The target is glutamate-rich protein GrpB.

Target sequence: MSPSLEEMSLEELWQLFPIFLREHDAAWKDWYEAERLRLLSFMPEHQIVRLSHIGSTSVETIWAKPIVDILLEIPIETDMAAMRESLLQNGYLLMSESKGRMSFNKGYTPSGFAERVFHLHLRYEGDHDELYFRDYLQEHHAVAKDYEKLKLSLWKQYEHNRDAYTEAKTDFIKKYTEEAKRLYGGRYEREDV

Starting minibinder sequence: EEKYEILDSILKAIKSVDNPKAKAKLFKLYSIFDDFFDDSEDEEINEEFFSDIIKSFLESILT

Modelled complex:
């Protein structure tokens, strides 16, 4: 028996946060592959540099929320606004943007979450540090577990100090992304014409 | 700043809802938005999108 959520303080609600994490589900790769094919069906082939499964659901050794992150890289000459319109017509909604970046959600509906939820990160080619971080965690299981533990401990420790939480997480990601670039350097560079 | 206002509105909704399953859905929504804001801290959020989702969740709870 658990107390009514209505009666719980913010601190008590934070103690429930781990129950929204799921042990790695091999189906998340299938979700990604199905959505990858859907994306390819409505976007011109020449407008896609790379589609990638990124984020915690792409790392088999750690728990994650069931949200599949997709990295979509487009050619530097491509009109990002046109790509936004294509995504909007195909079930994606704009969540945020900055210069050269847009992030979208697919799966939020008026009746709740769809069975499969995607966050799509639209980038110009080369803006892909997440690939190096993913590869590093996939190859270094102990570091992946450290990342998992860091996220859980920071949620408990910094529940009222979000800036400190973000900074500590960012420092971890930056450290191992730089290490990954040193180890794997050039892996995702396009060939010259 | 606006990200924290969005998260706070979800917490207020959680406190006002009696149904345990509805509370769990709202807390899951909070967790997902919090993760997204953490991952996109340098990006300007689409406030209308987040407001519309929260409104839709609240309406679904009433039905």
């Amino acid at each position: 028996m658990s107390p009514s959520l209505e009666e719980m303080s913010l601190e008590e609600l934070w103690q429930l946060f781990p129950i929204f994490l799921r042990e790695h589900d091999a189906a998340w790769k299938d979700w990604y592959e199905a959505e990858r094919l859907r994306l390819l069906s409505f976007m011109p082939e020449h407008q896609i540099v790379r589609l990638s499964h990124i984020g915690s659901t792409s790392v088999e050794t750690i728990w994650a929320k069931p949200i599949v992150d997709i990295l979509l890289e487009i050619p530097i000459e491509t009109d990002m606004a046109a790509m936004r319109e294509s995504l909007l017509q195909n079930g994606y909604l704009l969540m945020s943007e900055s210069k050269g970046r847009m992030s979208f959600n697919k799966g939020y509906t008026p009746s709740g979450f769809a069975e499969r939820v995607f966050h799509l990160h639209l980038r110009y080619e080369g803006d892909h540090d997440e690939l190096y971080f993913r590869d590093y965690l996939q190859e270094h299981h102990a570091v992946a577990k450290d990342y998992e533990k860091l996220k859980l401990s920071l949620w408990k420790q910094y529940e009222h100090n979000r800036d400190a939480y973000t900074e500590a997480k960012t420092d971890f990601i930056k450290k191992y992304t730089e290490e990954a670039k040193r180890l794997y350097g050039g892996r995702y560079e396009r060939e010259d014409v | 700043e606006e990200k924290y206002e969005i998260l706070d509105s979800i917490l207020k909704a959680i406190k006002s809802v009696d149904n345990p399953k509805a509370k769990a859905k709202l807390f899951k929504l909070y967790s997902i938005f919090d993760d997204f804001f953490d991952d996109s801290e340098d990006e300007e959020i689409n406030e209308e999108f987040f407001s519309d989702i929260i409104k839709s969740f609240l309406e679904s709870i009433l039905t």

All structures and binding effects described here were predicted by computation, and none was measured in a laboratory.

## Variant 1: F27L/L29A/E43S

The predicted outcome of F27L/L29A/E43S was a loss of binding. In the starting binder, Phe27 lay against the target's Leu13, Trp14, Leu16 and Phe20, Leu29 touched target Phe113, and Glu43 hydrogen-bonded to target Ser96 and Ser103. The variant could not be placed reliably on the target, so the cost of each smaller side chain was unclear. The starting design remained the parent sequence.

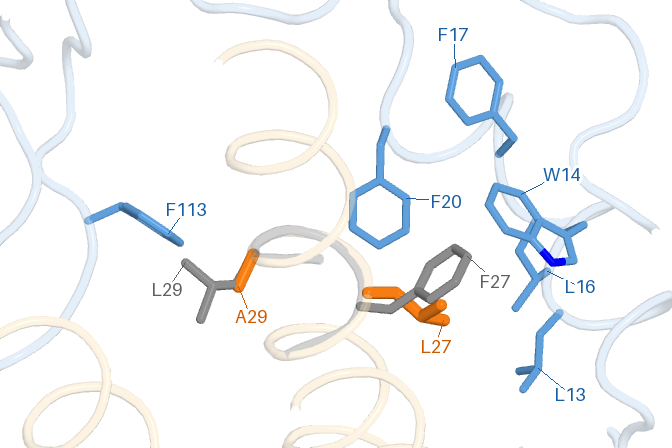
F27L/L29A near target Leu13, Trp14, Phe20 and Phe113, with old side chains gray, new ones orange and target residues blue. Each close-up shows one of several predicted models, with close polar atoms joined by dashes; some don't hold up in repeat predictions, and the text doesn't count them.

## Variant 2: E43A

Relative to the parent sequence, E43A made a far poorer predicted binder, with no dependable bound position. Alanine could neither accept the hydrogen bonds from target Ser96 and Ser103 nor offer as much surface to the Ser96 to Ser98 strand. This lone substitution suggested that Glu43 anchored the binder's loop, and the glutamate stayed.

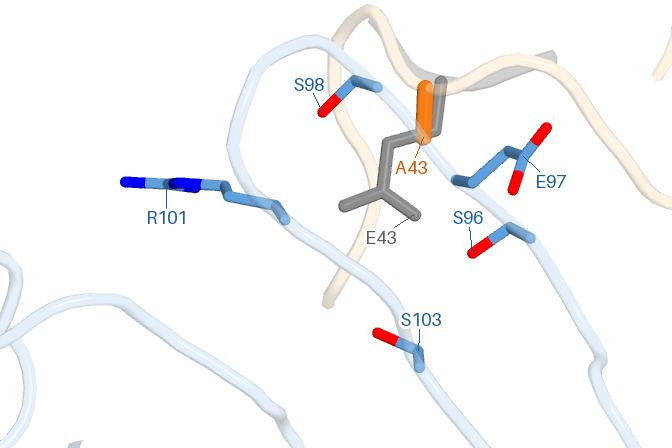
E43A beside target Ser96, Glu97, Ser98 and Ser103.

## Variant 3: F57Y

The computed binding outcome for F57Y, compared with the parent sequence, was a gain. On the binder's third helix, both the old and new rings rested on target Phe113, while binder Asp38 lost its salt bridge to target Lys169. Tyrosine preserved the aromatic packing and added a hydroxyl, but the contacts did not explain the improvement. F57Y was carried forward.

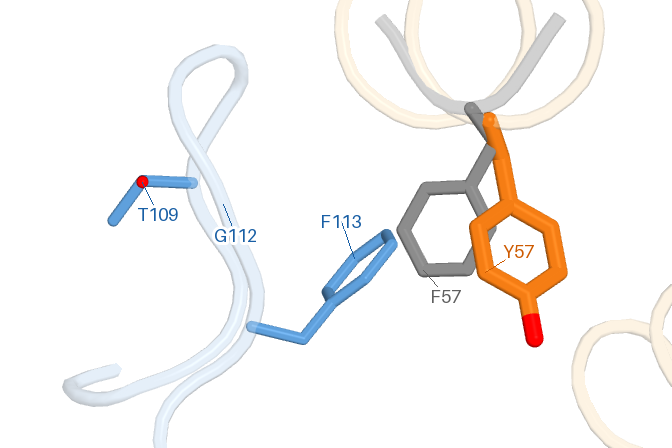
F57Y with target Thr109, Gly112 and Phe113.

## Variant 4: K28R/I32D/S40Y

When modeled, K28R/I32D/S40Y appeared to enhance binding greatly. Binder Asp32 kept isoleucine's contacts with target Ile67 and Tyr108, adding a salt bridge to Lys65 and a hydrogen bond to Tyr108. Binder Arg28 reached target Phe113 as well as Phe20. Where binder Ser40 had only grazed target Ser96, Tyr40 packed against and hydrogen-bonded to target His121.

The binder's Asp38 also regained its salt bridge. Better pairing with the target's polar groups plausibly helped, though no substitution could be credited alone. All three entered the parent sequence.

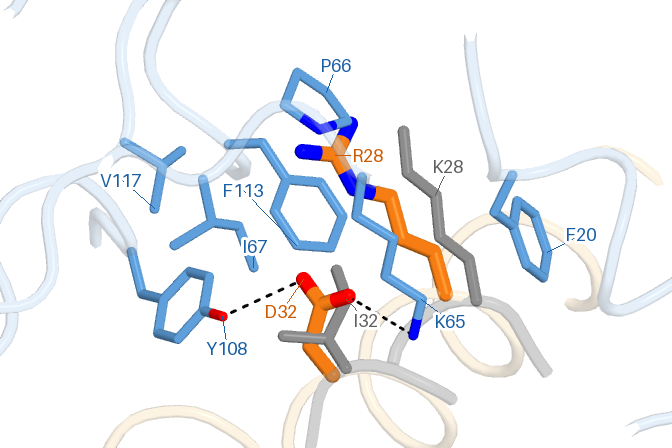
K28R/I32D among target Phe20, Lys65, Ile67, Tyr108 and Phe113.

## Variant 5: K21N/S31R/I53F

For K21N/S31R/I53F, the predicted call was reduced binding. Binder Arg31 gave up serine's hydrogen bonds to target Lys65 and lay against Trp14 and Trp155 instead, while neighboring binder Asp32 lost hold of target Tyr108. Binder Phe53 touched more of the target than isoleucine had, and position 21 made no stable contact either way. The added packing may not have repaid the lost polar bonds, and the variant was dropped.

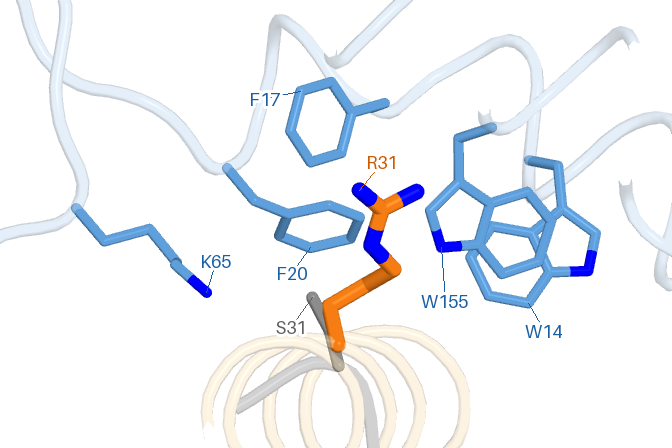
S31R with target Trp14, Phe20, Lys65 and Trp155.

## Variant 6: L7Y/F33L/F49Y

The modeled outcome of L7Y/F33L/F49Y was a large loss of binding. The binder's Phe33 and Phe49 had both leaned on target Tyr108, and neither replacement did, although Tyr49 hydrogen-bonded to target Asn105. Binder position 7 had no lasting contact before or after. Thinner packing around target Tyr108 was one possible cause, and the parent sequence stood.

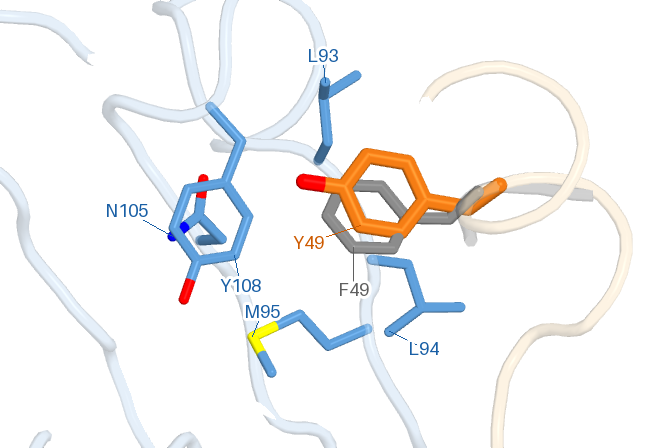
F49Y beside target Leu93, Met95, Asn105 and Tyr108.

## Variant 7: L7Y/R28I/D38W

Against the parent sequence, L7Y/R28I/D38W gave a much poorer predicted binder. Binder Trp38 lost aspartate's hydrogen bond to target Thr166 and salt bridge to Lys169, and both it and Tyr7 settled against target Tyr158 and Arg162. Binder Ile28 retained target Phe113 but no longer reached Phe20. Aromatic bulk may have been a poor trade for charge pairing, but the effects were not separable. Nothing was kept.

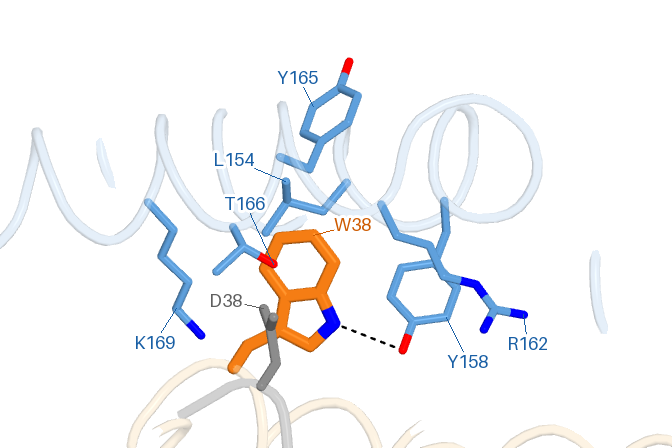
D38W near target Tyr158, Arg162, Tyr165, Thr166 and Lys169.

## Variant 8: R28E/F37I/E43V

For R28E/F37I/E43V, the computed result against the parent sequence was a large loss, and no reliable complex emerged. Valine removed the binder carboxylate that had engaged target Ser96 and Ser103, echoing E43A. The charge reversal at binder position 28, beside target Phe20 and Phe113, could also have mattered, as could replacing binder Phe37 despite its lack of stable target contact. The variant was set aside.

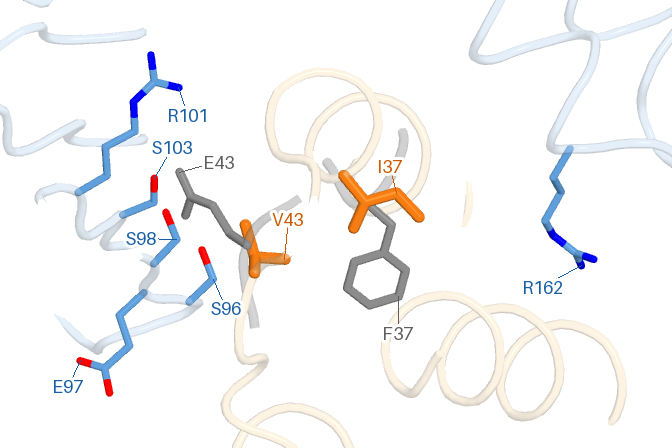
F37I/E43V with target Ser96, Glu97, Ser103 and Arg162.

## Variant 9: L7Y

Modeled alone, L7Y appeared to impair binding severely. Unlike leucine, the tyrosine on the binder's first helix packed against and hydrogen-bonded to target Arg162. Elsewhere, binder Asp38 lost its packing on target Thr166, and binder Tyr57 lost a hydrogen bond that the parent made to the backbone of target Gly112. These shifts did not clearly explain so large an effect, but L7Y may also have burdened variants 6 and 7. Leucine was retained.

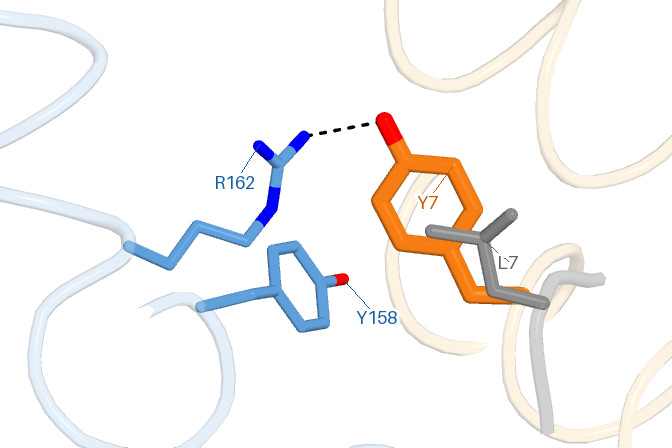
L7Y beside target Tyr158 and Arg162.

## Variant 10: F36I/D39E/N46L

The prediction for F36I/D39E/N46L was sharply reduced binding, without a trustworthy bound arrangement. Binder Phe36 had covered target Met95, Ser96, Ser103 and His119, and binder Asp39 had paired with target Lys169. Binder Asn46 had hydrogen-bonded to the target backbone at Leu94 and Met95. Losing the ring, lengthening the acid or removing the amide could each have hurt, and none was adopted.

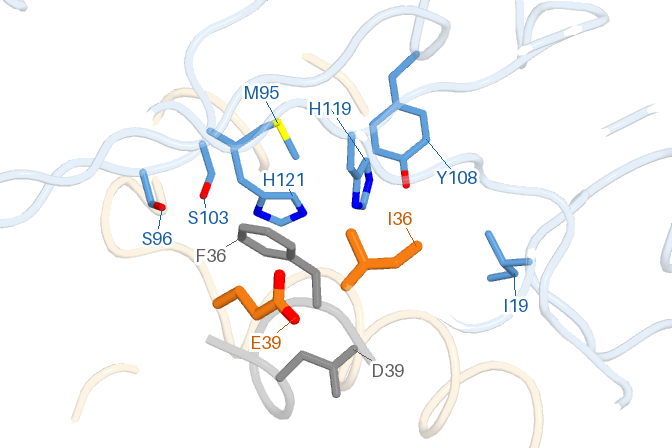
F36I/D39E near target Met95, Ser96, Ser103 and His119.

## Variant 11: F36M

The predicted outcome of F36M was a large loss of binding. Methionine kept only target Met95 of the ring's partners, giving up Ser96, Ser103 and His119. A flexible chain apparently could not cover this face of the target's sheet as a flat ring did, so the parent sequence was unchanged.

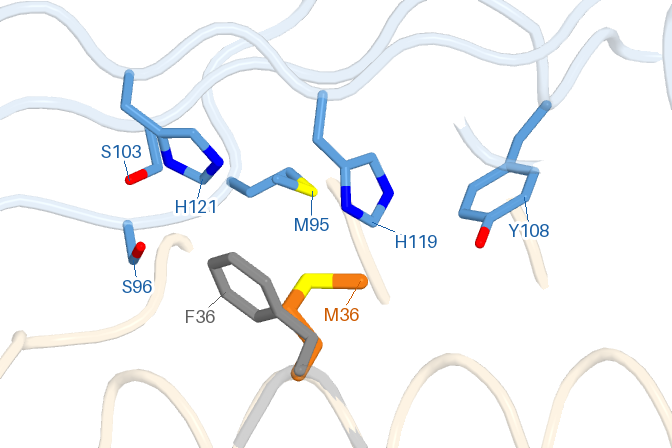
F36M against target Met95, Ser96, Ser103 and His119.

## Variant 12: P20Q/D38E/F50L

Relative to the parent sequence, P20Q/D38E/F50L made a far weaker binder in the model. Binder Glu38 still hydrogen-bonded to target Thr166 but missed the salt bridge to Lys169, suggesting that reach mattered as well as charge. Binder Leu50 lost phenylalanine's contact with target Met95, and binder position 20 had no consistent partner either way. Either lost contact could have contributed, and the variant was discarded.

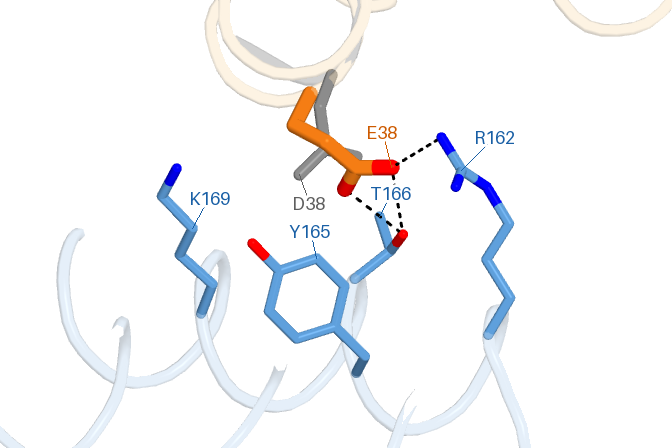
D38E with target Arg162, Tyr165, Thr166 and Lys169.

## Variant 13: K21N/F27N/F33I

The computed binding outcome for K21N/F27N/F33I, set against the parent sequence, was a heavy loss. Binder Phe27 had rested on target Leu13 and Phe20, whereas the small, polar asparagine only brushed Leu16. Binder Ile33 lost contact with target Tyr108, and binder Asp32 lost its salt bridge to target Lys65. Position 21 again found no partner. Removing the rings probably loosened the binder's second helix from the target, and the parent sequence stood.

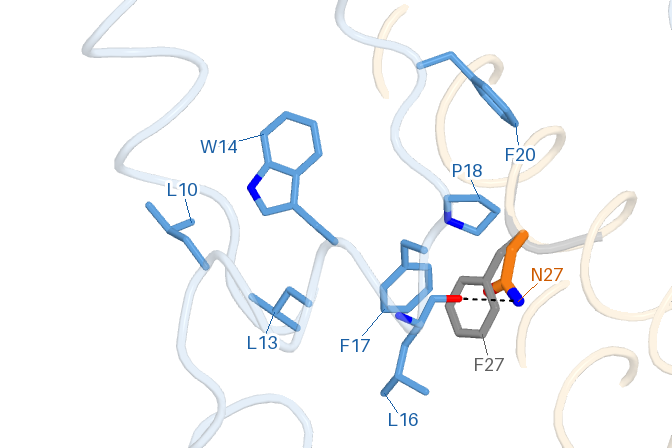
F27N among target Leu13, Trp14, Leu16, Phe17 and Phe20.

## Variant 14: R28H/E44Q/Y57R

In the model, R28H/E44Q/Y57R appeared to impair binding greatly. Binder Arg57 still touched target Phe113 but lacked tyrosine's hydrogen bonds to the backbone of Gly112 and Phe113. The shorter binder His28 reached only target Phe20, while Gln44 preserved the backbone hydrogen bond with target Glu97. A looser grip on the target's Phe113 loop was a likely explanation. None of these substitutions was retained.

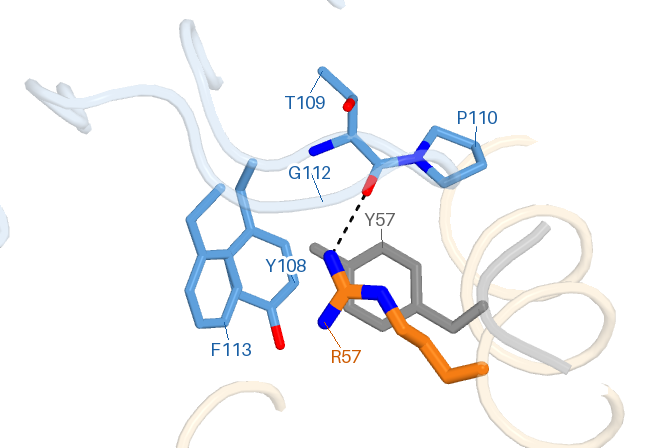
Y57R beside target Tyr108, Pro110, Gly112 and Phe113.

## Variant 15: A24E/F36Y/E44K

For A24E/F36Y/E44K, the predicted call was enhanced binding. Binder Glu24 lay against target Phe17 and Phe20, where alanine had scarcely reached Phe20. Binder Tyr36 kept a ring on target Met95, Ser96 and Ser103, losing the His119 contact but adding a hydrogen bond to Ser96. Binder Lys44 maintained the backbone bond to target Glu97, and its positive charge may have suited that neighbor, though no salt bridge appeared. Their separate contributions were unknown, and all three joined the parent sequence.

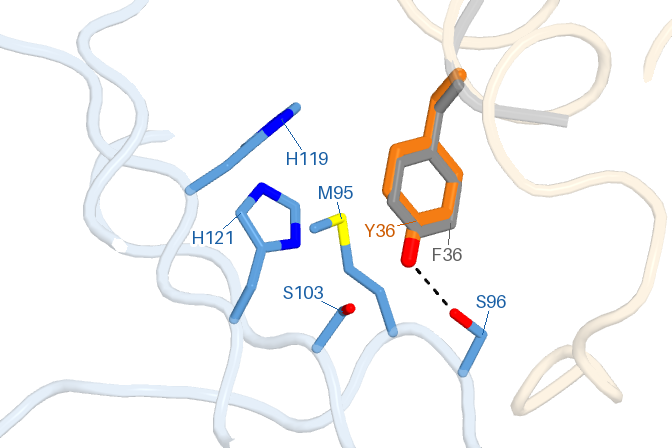
F36Y with target Met95, Ser96, Ser103 and His119.

## Variant 16: E24R/D32G/F49N

The expected outcome of E24R/D32G/F49N was a large loss of binding, and the binder's placement was uncertain. Glycine removed the binder side chain that had engaged target Lys65 and Tyr108, and may have destabilized the helix. Asparagine replaced a ring spanning target Leu93, Met95, Asn105 and Tyr108, while arginine reversed the charge beside target Phe17 and Phe20. No single cause could be isolated, and the variant was dropped.

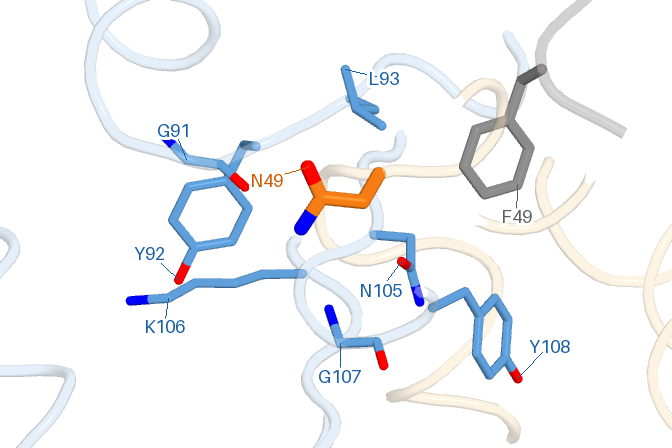
F49N, with the variant laid onto the earlier design's pose, near target Leu93, Asn105 and Tyr108.

## The resulting design and what GrpB favored

The best design was variant 15, which carried A24E/K28R/I32D/F36Y/S40Y/E44K/F57Y. It was predicted to bind far better than the starting design, with a confidently modeled interface.

Final sequence: EEKYEILDSILKAIKSVDNPKAKEKLFRLYSDFDDYFDDYEDEKINEEFFSDIIKSYLESILT

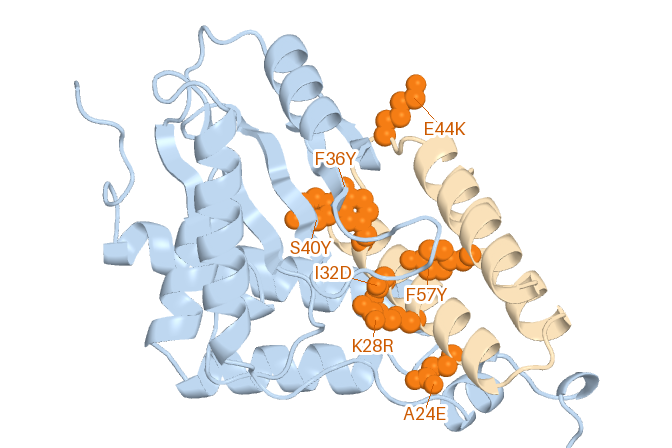
The whole final complex, with the target pale blue, the binder pale orange and side chains that differ from the start as orange spheres.

The predictions favored aromatic side chains on the binder's second and third helices: Phe27 on target Trp14, Phe17 and Phe20, Phe33 and Phe49 on target Tyr108, Phe50 on target Met95, and Tyr57 on the target's Phe113 loop. Binder position 36 appeared to need a ring, either phenylalanine or tyrosine, over the target's sheet. Long side chains at binder positions 24 and 28 added packing on target Phe20.

They also favored well-placed polar groups: binder Glu43 at target Ser96 and Ser103, Asp32 at target Lys65 and Tyr108, Ser31 at target Lys65, and Tyr40 at target His121. The binder's Asp34, Asp35, Asp38 and Asp39 met the target's basic Arg162, Lys65 and Lys169, while binder positions 44 and 46 bonded to the target strand through their backbones.

The clearest things to avoid, each predicted to be costly alone, were alanine at binder position 43, methionine at 36 and tyrosine at 7. With less certainty, because they came in combinations, the predictions also disfavored shrinking the other interface rings or replacing the binder's Asp32 or Asp38.